# Mutating a minibinder against a bacterial iron-sulfur cluster carrier protein

The target was a bacterial iron-sulfur cluster carrier protein.

Target sequence: MSLSTDQIKNALKNVKYPGFTRDIVSFGIVKNVEVNDSNVKVLLVLPKPDPELEEQIKQSVKKTVLQIPGVNGLEINSQARPAKQASAQQKPEEPEEKKLSNIKYFIAVASGKGGVGKSTVAVNLALAASKLRKNVGLMDADIWGPSTPMMMGTNEKPTTTDRKKLNPIQKFGINLMSIGFLISEEDTVIWRGPMVHSAIKQFLEDVDWKDTEYLFVDLPPGTGDSQLSLIQSAPITGGIIVTTPQDVALLDVKRGVQMFRKMNVPVLGIVENMSHLHCPHCSGEIDVFSRGGGFKMAEKFDIPFLGEIPIDPEIRKGGDYGNPIVLSQPESEVAKSFTNIAEQILKKIEEN

Starting binder sequence: SDTEEERRDRRRRFEELMREMQEEYDKAMEDGDFDDADFLMNAMMLFDQMFDSAQAKYNNAGDDEKQRYVNLLESILFLRRPIFDDFL

Backbone model:
């Protein structure tokens, strides 16, 4: 029996795409298989160059094909092409054309990098704002940070209305939507930037935000092209930059300001998270890092300094148990800090 | 409660989504639209992973939790349309 291309292709159906259960033949990665006597030639095509992925696939193909009786030689070639230069720049559509809701103010919460507590700040600011205004919502676009469903103490999943609108979760008096609601708890699901962007656009267009008038949008961390694309696609009314004293680097703040200004989004101000610690044994404050870094950056870029949020273990505990500190300890220094910052945000965004 | 017809309908809708994405992926690869093809490959992988995980949770859930995972499965299927439409 001579080797056939079908023999080789059928065997290649046992080669899984790395990290998934679907095989490389079903994904269309195997472009061509040639058999010449006992020599096999396999052409792999990926839509983008990925040397590590190509090596993994090649090793699996090699192992699978060389075990086939009658195969004496194997040549594996891969072809990948750079993305076309013409990813069309998507102009933001007019907010009124896209809106079927009552949302008047979209407040973006951004940071120059991860690890600044941005999502915790966004949750507590939205809740603080809900004490000051009716009809507040929160949209969580940051699936890589702490889970907003966990911080809000809910494992509910959204429902749909006639498969046409997605209903938000209602918790603590606000309407809530998160990419985290679309995954199982404990699952490790890899979201690529364009897919995150598409999901956020859907949350803006196809979620029934009810009577929400103020929507806080917790962006992914960073200031790269994916964040810029999100701001282009959403009718963001104003932006907030969250930083810490340790991470108040001129470059990170500058990039955040530039991101918003490039899209003609007013920068409402800087929030300095984890600014100081109260000594548990005296009334003193402890400045672990540079004092006033956030204020200095606000002055440098001619934007408001909205305030500081102290380090408090109860902030973390609130998030861990789904009982945010603004609600559980409304008279605490921390809760008052969030409330004061929220009031400034609301006043500034309403002035426009 | 969740009926056999509803379960079959969700499976059918998922299979239809995957088939549609595969066809668009094949066309994008043939036409040399490699940005579209890369997006579609990642979308197919994402939806396959999300749906399989949610379905496993549904299968193992007690009767008092099954509705939560019905809602999850329906939300996943809902999300497919805008991702697909916005890119293509």
């Amino acid at each position: 029996m001579s080797l056939s291309t079908d023999q080789i292709k059928n065997a290649l159906k046992n080669v899984k795409y790395p990290g998934f259960t679907r095989d490389i033949v079903s994904f269309g990665i195997v472009k061509n298989v040639e058999v010449n006597d006992s020599n096999v030639k396999v052409l792999l095509v990926l839509p983008k160059p990925d040397p590590e992925l190509e090596e993994q696939i090649k090793q699996s193909v090699k192992k699978t094909v060389l075990q086939i009786p009658g195969v004496n030689g194997l040549e594996i070639n891969s072809q990948a092409r750079p993305a076309k230069q013409a990813s069309a720049q998507q102009k933001p559509e007019e907010p009124e054309e896209k809106k079927l809701s009552n949302i008047k103010y979209f407040i973006a919460v951004a940071s120059g990098k991860g690890g600044v507590g941005k999502s915790t700040v966004a949750v507590n600011l939205a809740l603080a704002a809900s004490k000051l205004r009716k009809n507040v919502g929160l949209m969580d676009a940051d699936i890589w940070g702490p889970s907003t469903p966990m911080m809000m103490g809910t494992n509910e999943k959204p429902t749909t209305t006639d498969r046409k609108k997605l209903n938000p979760i209602q918790k603590f008096g606000i309407n809530l939507m998160s990419i985290g609601f679309l995954i199982s708890e404990e699952d490790t699901v890899i979201w690529r930037g364009p897919m995150v962007h598409s999901a956020i656009k859907q949350f803006l267009e196809d979620v029934d935000w009810k009577d929400t008038e103020y929507l806080f949008v917790d962006l992914p961390p960073g200031t790269g092209d994916s964040q810029l694309s999100l701001i282009q696609s959403a009718p963001i009314t104003g932006g907030i930059i969250v930083t810490t004293p340790q991470d108040v680097a001129l470059l990170d703040v500058k990039r955040g300001v530039q991101m918003f200004r490039k899209m003609n989004v007013p920068v409402l101000g800087i929030v300095e998270n984890m600014s100081h610690l109260h000594c548990p044994h005296c009334s003193g404050e402890i400045d672990v890092f540079s004092r006033g870094g956030g204020f200095k950056m606000a002055e440098k870029f001619d934007i408001p300094f909205l305030g500081e949020i102290p380090i408090d273990p109860e902030i973390r505990k609130g998030g861990d148990y789904g009982n945010p500190i603004v609600l559980s300890q409304p008279e605490s220094e921390v809760a008052k800090s969030f409330t004061n910052i929220a009031e400034q945000i609301l006043k500034k965004i309403e002035e426009n | 409660s969740d009926t056999e017809e509803e379960r079959r309908d969700r499976r059918r809708r998922f299979e239809e989504l995957m088939r549609e994405m595969q066809e668009e992926y094949d066309k994008a690869m043939e036409d040399g639209d490699f940005d579209d093809a890369d997006f579609l490959m990642n979308a197919m992988m994402l939806f396959d992973q999300m749906f399989d995980s949610a379905q496993a949770k549904y299968n193992n859930a007690g009767d008092d939790e099954k509705q939560r995972y019905v809602n999850l499965l329906e939300s996943i299927l809902f999300l497919r349309r805008p991702i697909f439409d916005d890119f293509l």

All structures and outcomes here came from computational prediction rather than measurement, so real binding may differ.

## Trial 1: L46W/F78Q

In the starting design, the first template, L46 lay against target V189, W191 and M195. Binder F78 nestled among target T160, R163 to L166, Q202 and D206.

My read on L46W/F78Q was a large loss in predicted affinity, so the template stayed. The variant could not be placed reliably on the target. Tryptophan may have crowded its site, or glutamine may have been a poor substitute for an enclosed aromatic ring.

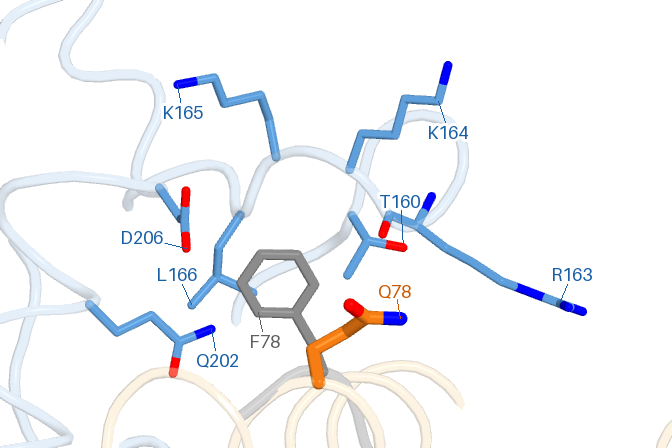
F78Q among target T160, R163 to L166, Q202 and D206, with the old side chain gray, the new one orange and target residues blue. Throughout, dashed lines are the polar contacts of just the one model drawn; only those that persist from model to model count as bonds in the text.

## Trial 2: N42Q/P82R

Binder N42 hydrogen-bonded to target R192 and touched M195, while P82, in the binder's third helix, rested on target Q202.

Following N42Q/P82R, the complex was predicted to be far more stable, and this variant became the template. Q42 still touched target R192, without the hydrogen bond. R82 kept the Q202 contact and added a salt bridge to target D206. That charge pair may have helped, as may removing a proline from a helix, but neither mutation was tested alone.

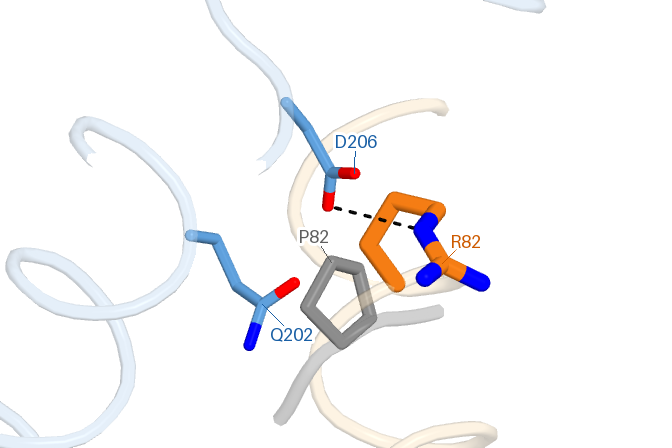
P82R beside target Q202 and D206.

## Trial 3: F39V/I76R/R82V

Binder F39 covered target P194, M195 and S198, I76 grazed target L182, and R82 paired with target D206.

Relative to the template, F39V/I76R/R82V was predicted to bind far worse and was dropped. No dependable binding arrangement emerged. Plausible costs included a smaller hydrophobic side chain at 39, a charge near a nonpolar patch at 76, and valine's poor fit to helices.

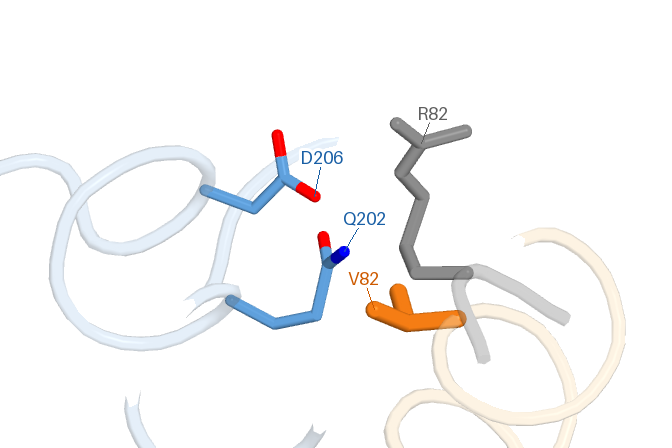
R82V with target Q202 and D206.

## Trial 4: R68F/N71Q/L72Y

Along the binder's third helix, R68 touched target K157, N71 met target T159, and L72 lay against target K157 and L182.

I read R68F/N71Q/L72Y as a large drop in computed affinity, and the template was kept. The variant's position was too uncertain to assign contacts. Aromatic rings a helical turn apart may have been too bulky here, although N71Q could also have contributed.

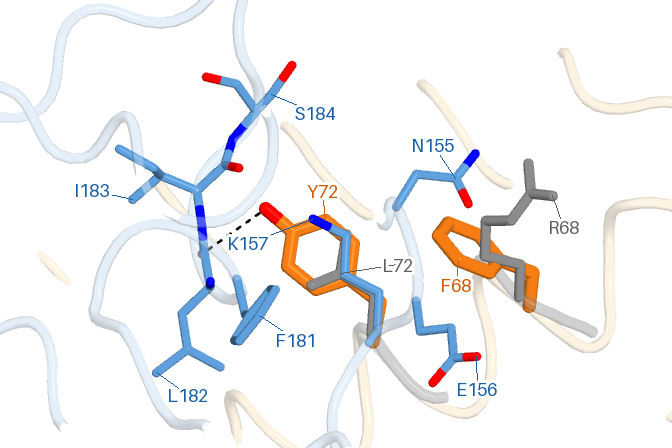
L72Y and R68F near target N155 to K157 and F181 to S184.

## Trial 5: F39H/Q42H/R82M

Binder F39 sat on target P194, M195 and S198, Q42 leaned on target R192, and R82 bridged to target D206.

After F39H/Q42H/R82M, the modelled complex was about equally stable, so the template stood. H39 only brushed target P194, and M82 lost the salt bridge, although its backbone hydrogen-bonded to target Q202. H42 hydrogen-bonded to target R192 and the backbone of I190. These gains may have offset the losses; in this combination, the salt bridge was dispensable.

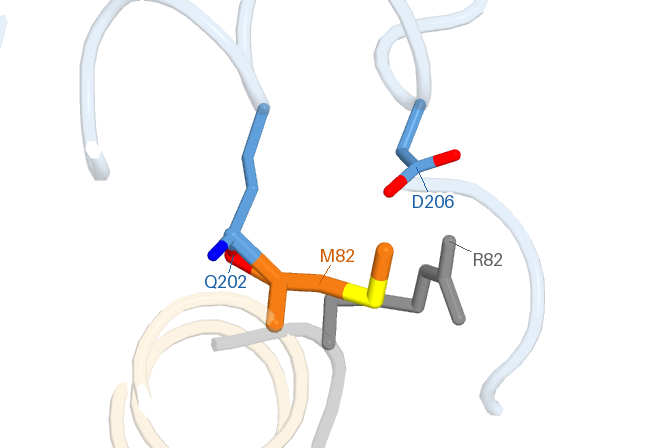
R82M next to target Q202 and D206.

## Trial 6: D48Y/R82A

D48, in the binder's second helix, had no lasting contact with the target, whereas R82 engaged target Q202 and D206.

Compared with the template, D48Y/R82A was expected to bind about the same and was not adopted. Y48 settled against target R22 and F27, and A82 still reached target Q202. The added aromatic packing perhaps made up for the missing charge pair, and alanine generally suits a helix.

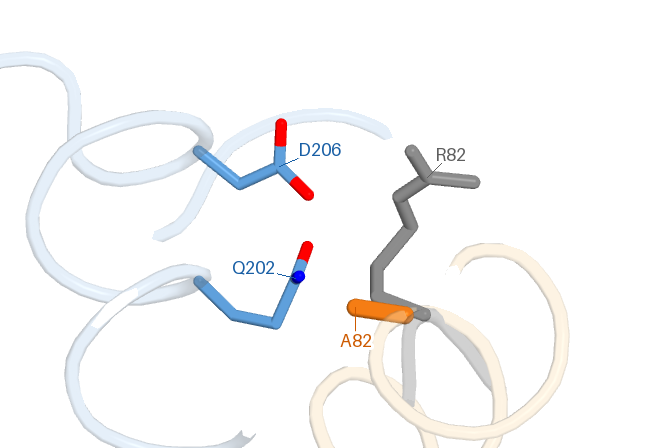
R82A alongside target Q202 and D206.

## Trial 7: R68L

Binder R68 lay against target K157, another positively charged residue.

My reading of R68L was no real difference in predicted affinity, which left the template unchanged. L68 touched target E156 and K157. Leucine can rest against the hydrocarbon stems of such charged side chains, which may explain why it served as well as arginine.

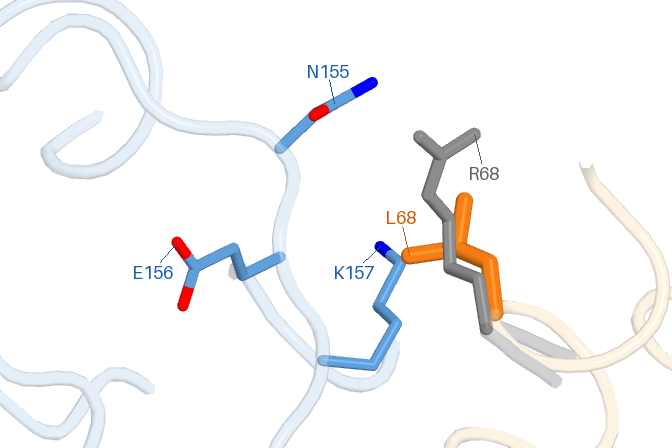
R68L beside target N155, E156 and K157.

## Trial 8: D48H/I83L/D86V

Binder D48 had no regular partner, I83 fitted against target M195, S198 and A199, and D86 formed a salt bridge with target K201 while lying near E205.

With D48H/I83L/D86V, the complex was computed to be much less stable, and the variant was discarded. H48 and V86 merely skimmed target T21 and S198, respectively, and L83 retained only S198. Losing the salt bridge and isoleucine's close fit probably outweighed any relief from repulsion by target E205.

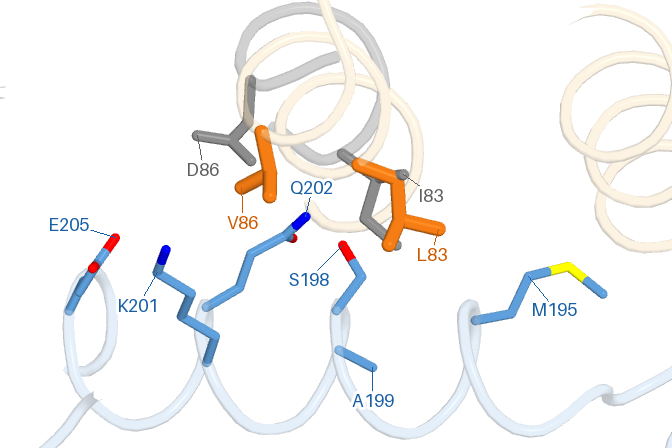
I83L and D86V with target M195, S198, A199, K201, Q202 and E205.

## Trial 9: R13Q/S75D

Binder R13 touched target R163 despite their like charges, and S75 hydrogen-bonded to the backbone of target P158.

Against the template, R13Q/S75D was predicted to bind much more weakly and was set aside. There was no trustworthy placement to inspect. Serine can donate a hydrogen bond to a backbone carbonyl and charged aspartate cannot, so S75D was a reasonable suspect, though it was not isolated.

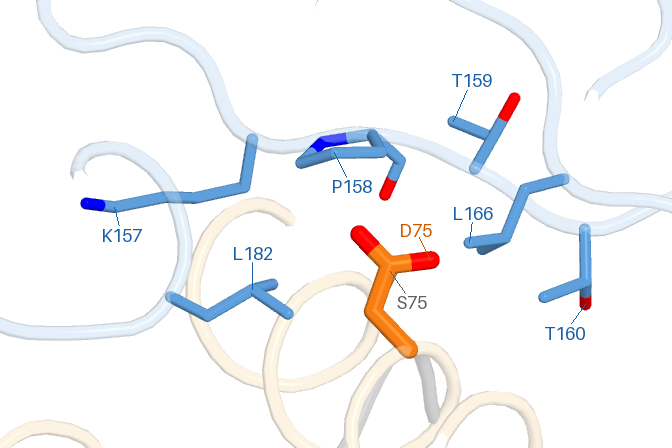
S75D near target K157 to T160, L166 and L182.

## Trial 10: F34K

F34, near the start of the binder's second helix, contacted target P47 and R81.

My read on F34K was a gain in predicted affinity, and it was carried into the template. K34 made no consistent target contact, and binder L46 lost touch with target M195, so the contacts did not explain the gain. Lysine may simply have suited a fairly exposed position.

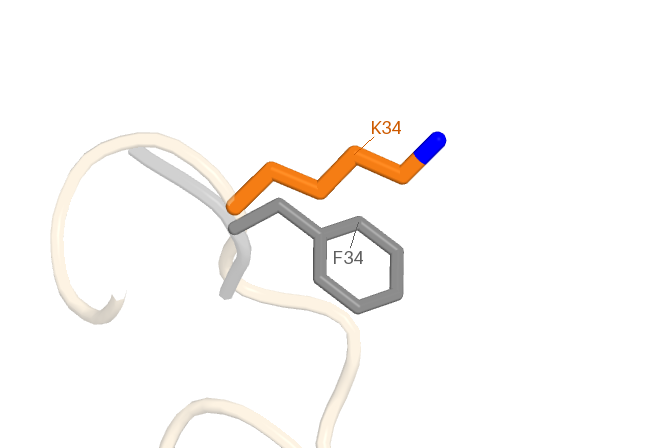
F34K, with no target residue near enough to be drawn.

## Trial 11: R68E/F78T

Binder R68 now touched target N155 and K157 and hydrogen-bonded to the N155 backbone. F78 remained enclosed by target T160, R163 to L166 and D206.

Following R68E/F78T, the predicted complex was far less stable, so the template was retained. The binder shifted, E68 made only glancing contacts, and T78 kept just target R163, K164 and L166. Binder Q49 also lost its hydrogen bonds to target T188 and V189. Threonine probably underfilled the ring's site, echoing trial 1, but again another mutation came with the change.

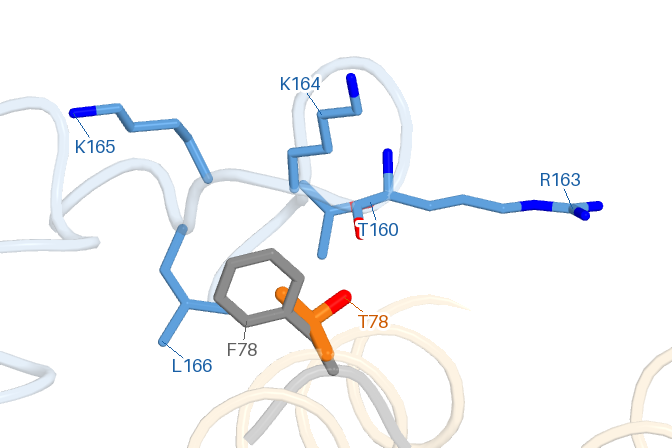
F78T among target T160 and R163 to L166.

## Trial 12: F87V

F87, near the binder's C-terminus, had no persistent contact with the target.

Relative to the template, F87V was expected to bind far worse and was not kept. V87 likewise found no partner, but the binder moved and D86 lost its salt bridge to target K201. The ring may have supported the end of the helix, positioning its neighbours for binding.

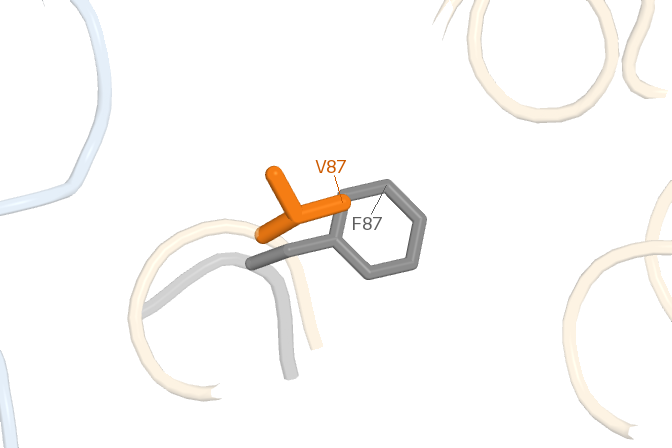
F87V, with no target residue within drawing distance.

## Trial 13: D9T/E74W

D9, in the binder's first helix, formed a salt bridge with target R163, and E74 lightly touched target T160 and R163.

I read D9T/E74W as a large loss in modelled affinity, and the template stayed. W74 lay against R163, but T9 no longer reached the target, and binder R13 lost its R163 contact. Removing both acidic side chains probably left that target arginine without a favorable charge partner.

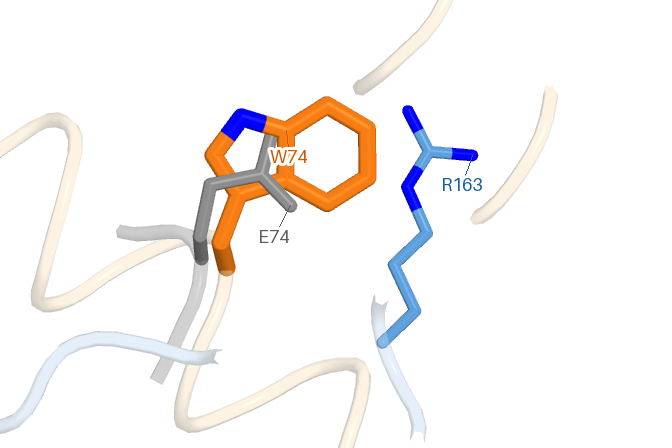
E74W beside target R163.

## Trial 14: L72I

Binder L72 rested against target K157 and L182.

After L72I, the complex was predicted to be less stable, and leucine was retained. I72 still touched target K157, but both it and binder L79 lost contact with target L182. Isoleucine is the same size as leucine but branches nearer the backbone, so side-chain shape was the likely cause.

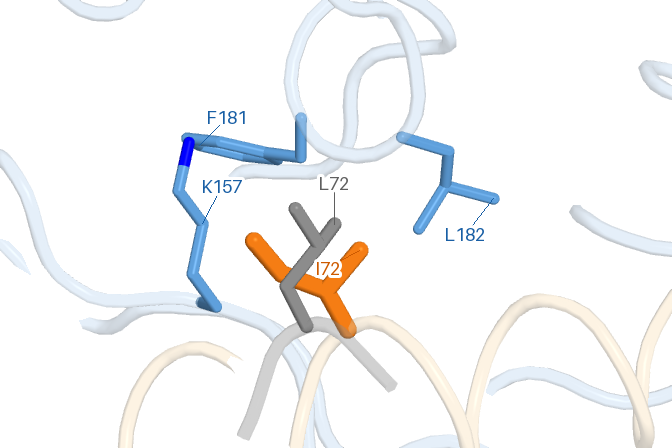
L72I with target K157, F181 and L182.

## Trial 15: D48E/R68L/R80F

Neither D48 nor R80 of the binder regularly met the target, while R68 contacted target N155 and K157.

Compared with the template, D48E/R68L/R80F was predicted to bind better, and all three mutations were adopted. L68 lay on target E156 and K157, E48 brushed target T21, R22 and F27, and F80 just reached target W191. Elsewhere, binder K34 met target R81, and L46 regained target M195. R68L alone had made little difference on an earlier template, which suggested a role for the longer acid near target R22 or the ring near W191, although both contacts were faint.

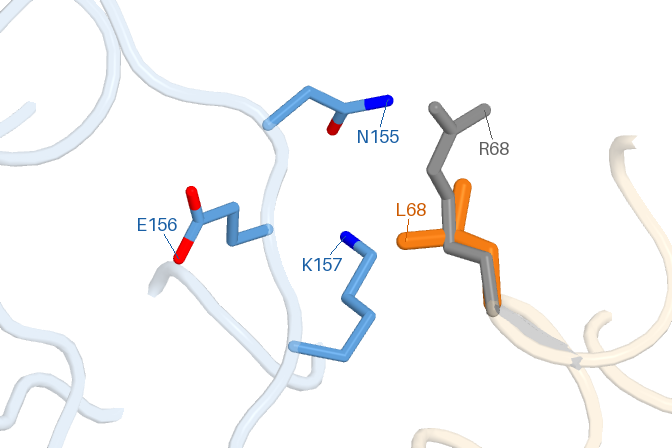
R68L near target N155, E156 and K157.

## Trial 16: D9E/M18F/M41F

Binder D9 paired with target R163, M18 touched target R22, and M41 lay against target I29 and P47.

With D9E/M18F/M41F, the computed complex was about as stable as before, so the template stood. F18 contacted target R22 and F27, and F41 met target Y17, F27 and P47. However, E9 lost the salt bridge, and binder M45 lost target Y17. The new rings seemed to exchange one set of contacts for another.

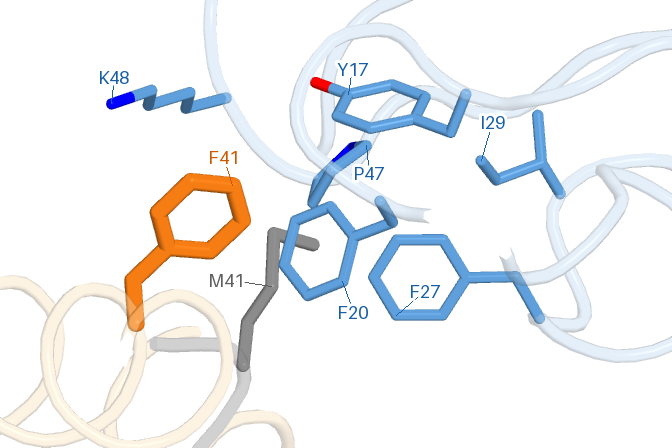
M41F among target Y17, F20, F27, I29, P47 and K48.

## The final design

The best design came from trial 15 and carried F34K/N42Q/D48E/R68L/R80F/P82R. It was predicted to bind far better than the starting design, with a confidently modelled interface.

Final binder sequence: SDTEEERRDRRRRFEELMREMQEEYDKAMEDGDKDDADFLMQAMMLFEQMFDSAQAKYNNAGDDEKQLYVNLLESILFLFRRIFDDFL

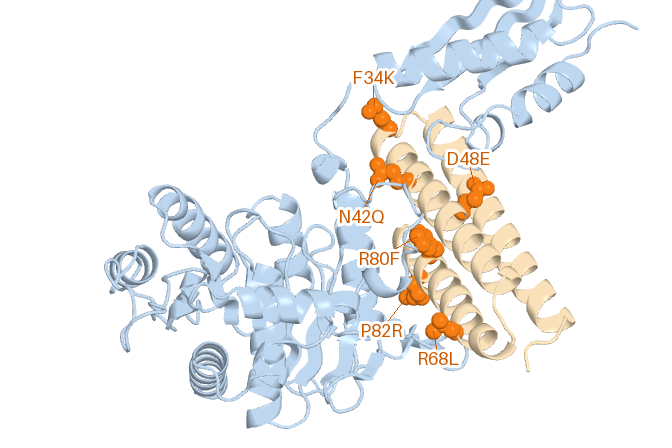
The final complex, with the target pale blue, the binder pale orange and side chains that differ from the start as orange spheres.

## What this target wants from a binder

The predictions favored closely fitting hydrophobic side chains along the binder's third helix: phenylalanine at 78 among target T160 and R163 to L166, leucines at 72 and 79 on target L182, and isoleucine at 83 by target M195 and A199. On the second helix, M44 and M45 covered target F27, while L46 and M50 covered target W191. Of these positions, only 72 was tested alone, and several were never varied.

The favored designs also kept polar partners: binder D9 for target R163, D86 for target K201, S75 for the target P158 backbone, and Q49 for target T188 and V189. Arginine at 82 reached target D206, although methionine and alanine were tolerated alongside other mutations. Lysine was preferred to phenylalanine at 34, and position 68 accepted arginine or leucine.

The predictions disfavored isoleucine at 72 and valine at 87, where the ring seemed to act indirectly. With less certainty, because the mutations came in groups, they argued against smaller polar residues at 78, bulky rings at 46 or 72, charges at 75 or 76, and removing the acids that faced target R163 and K201.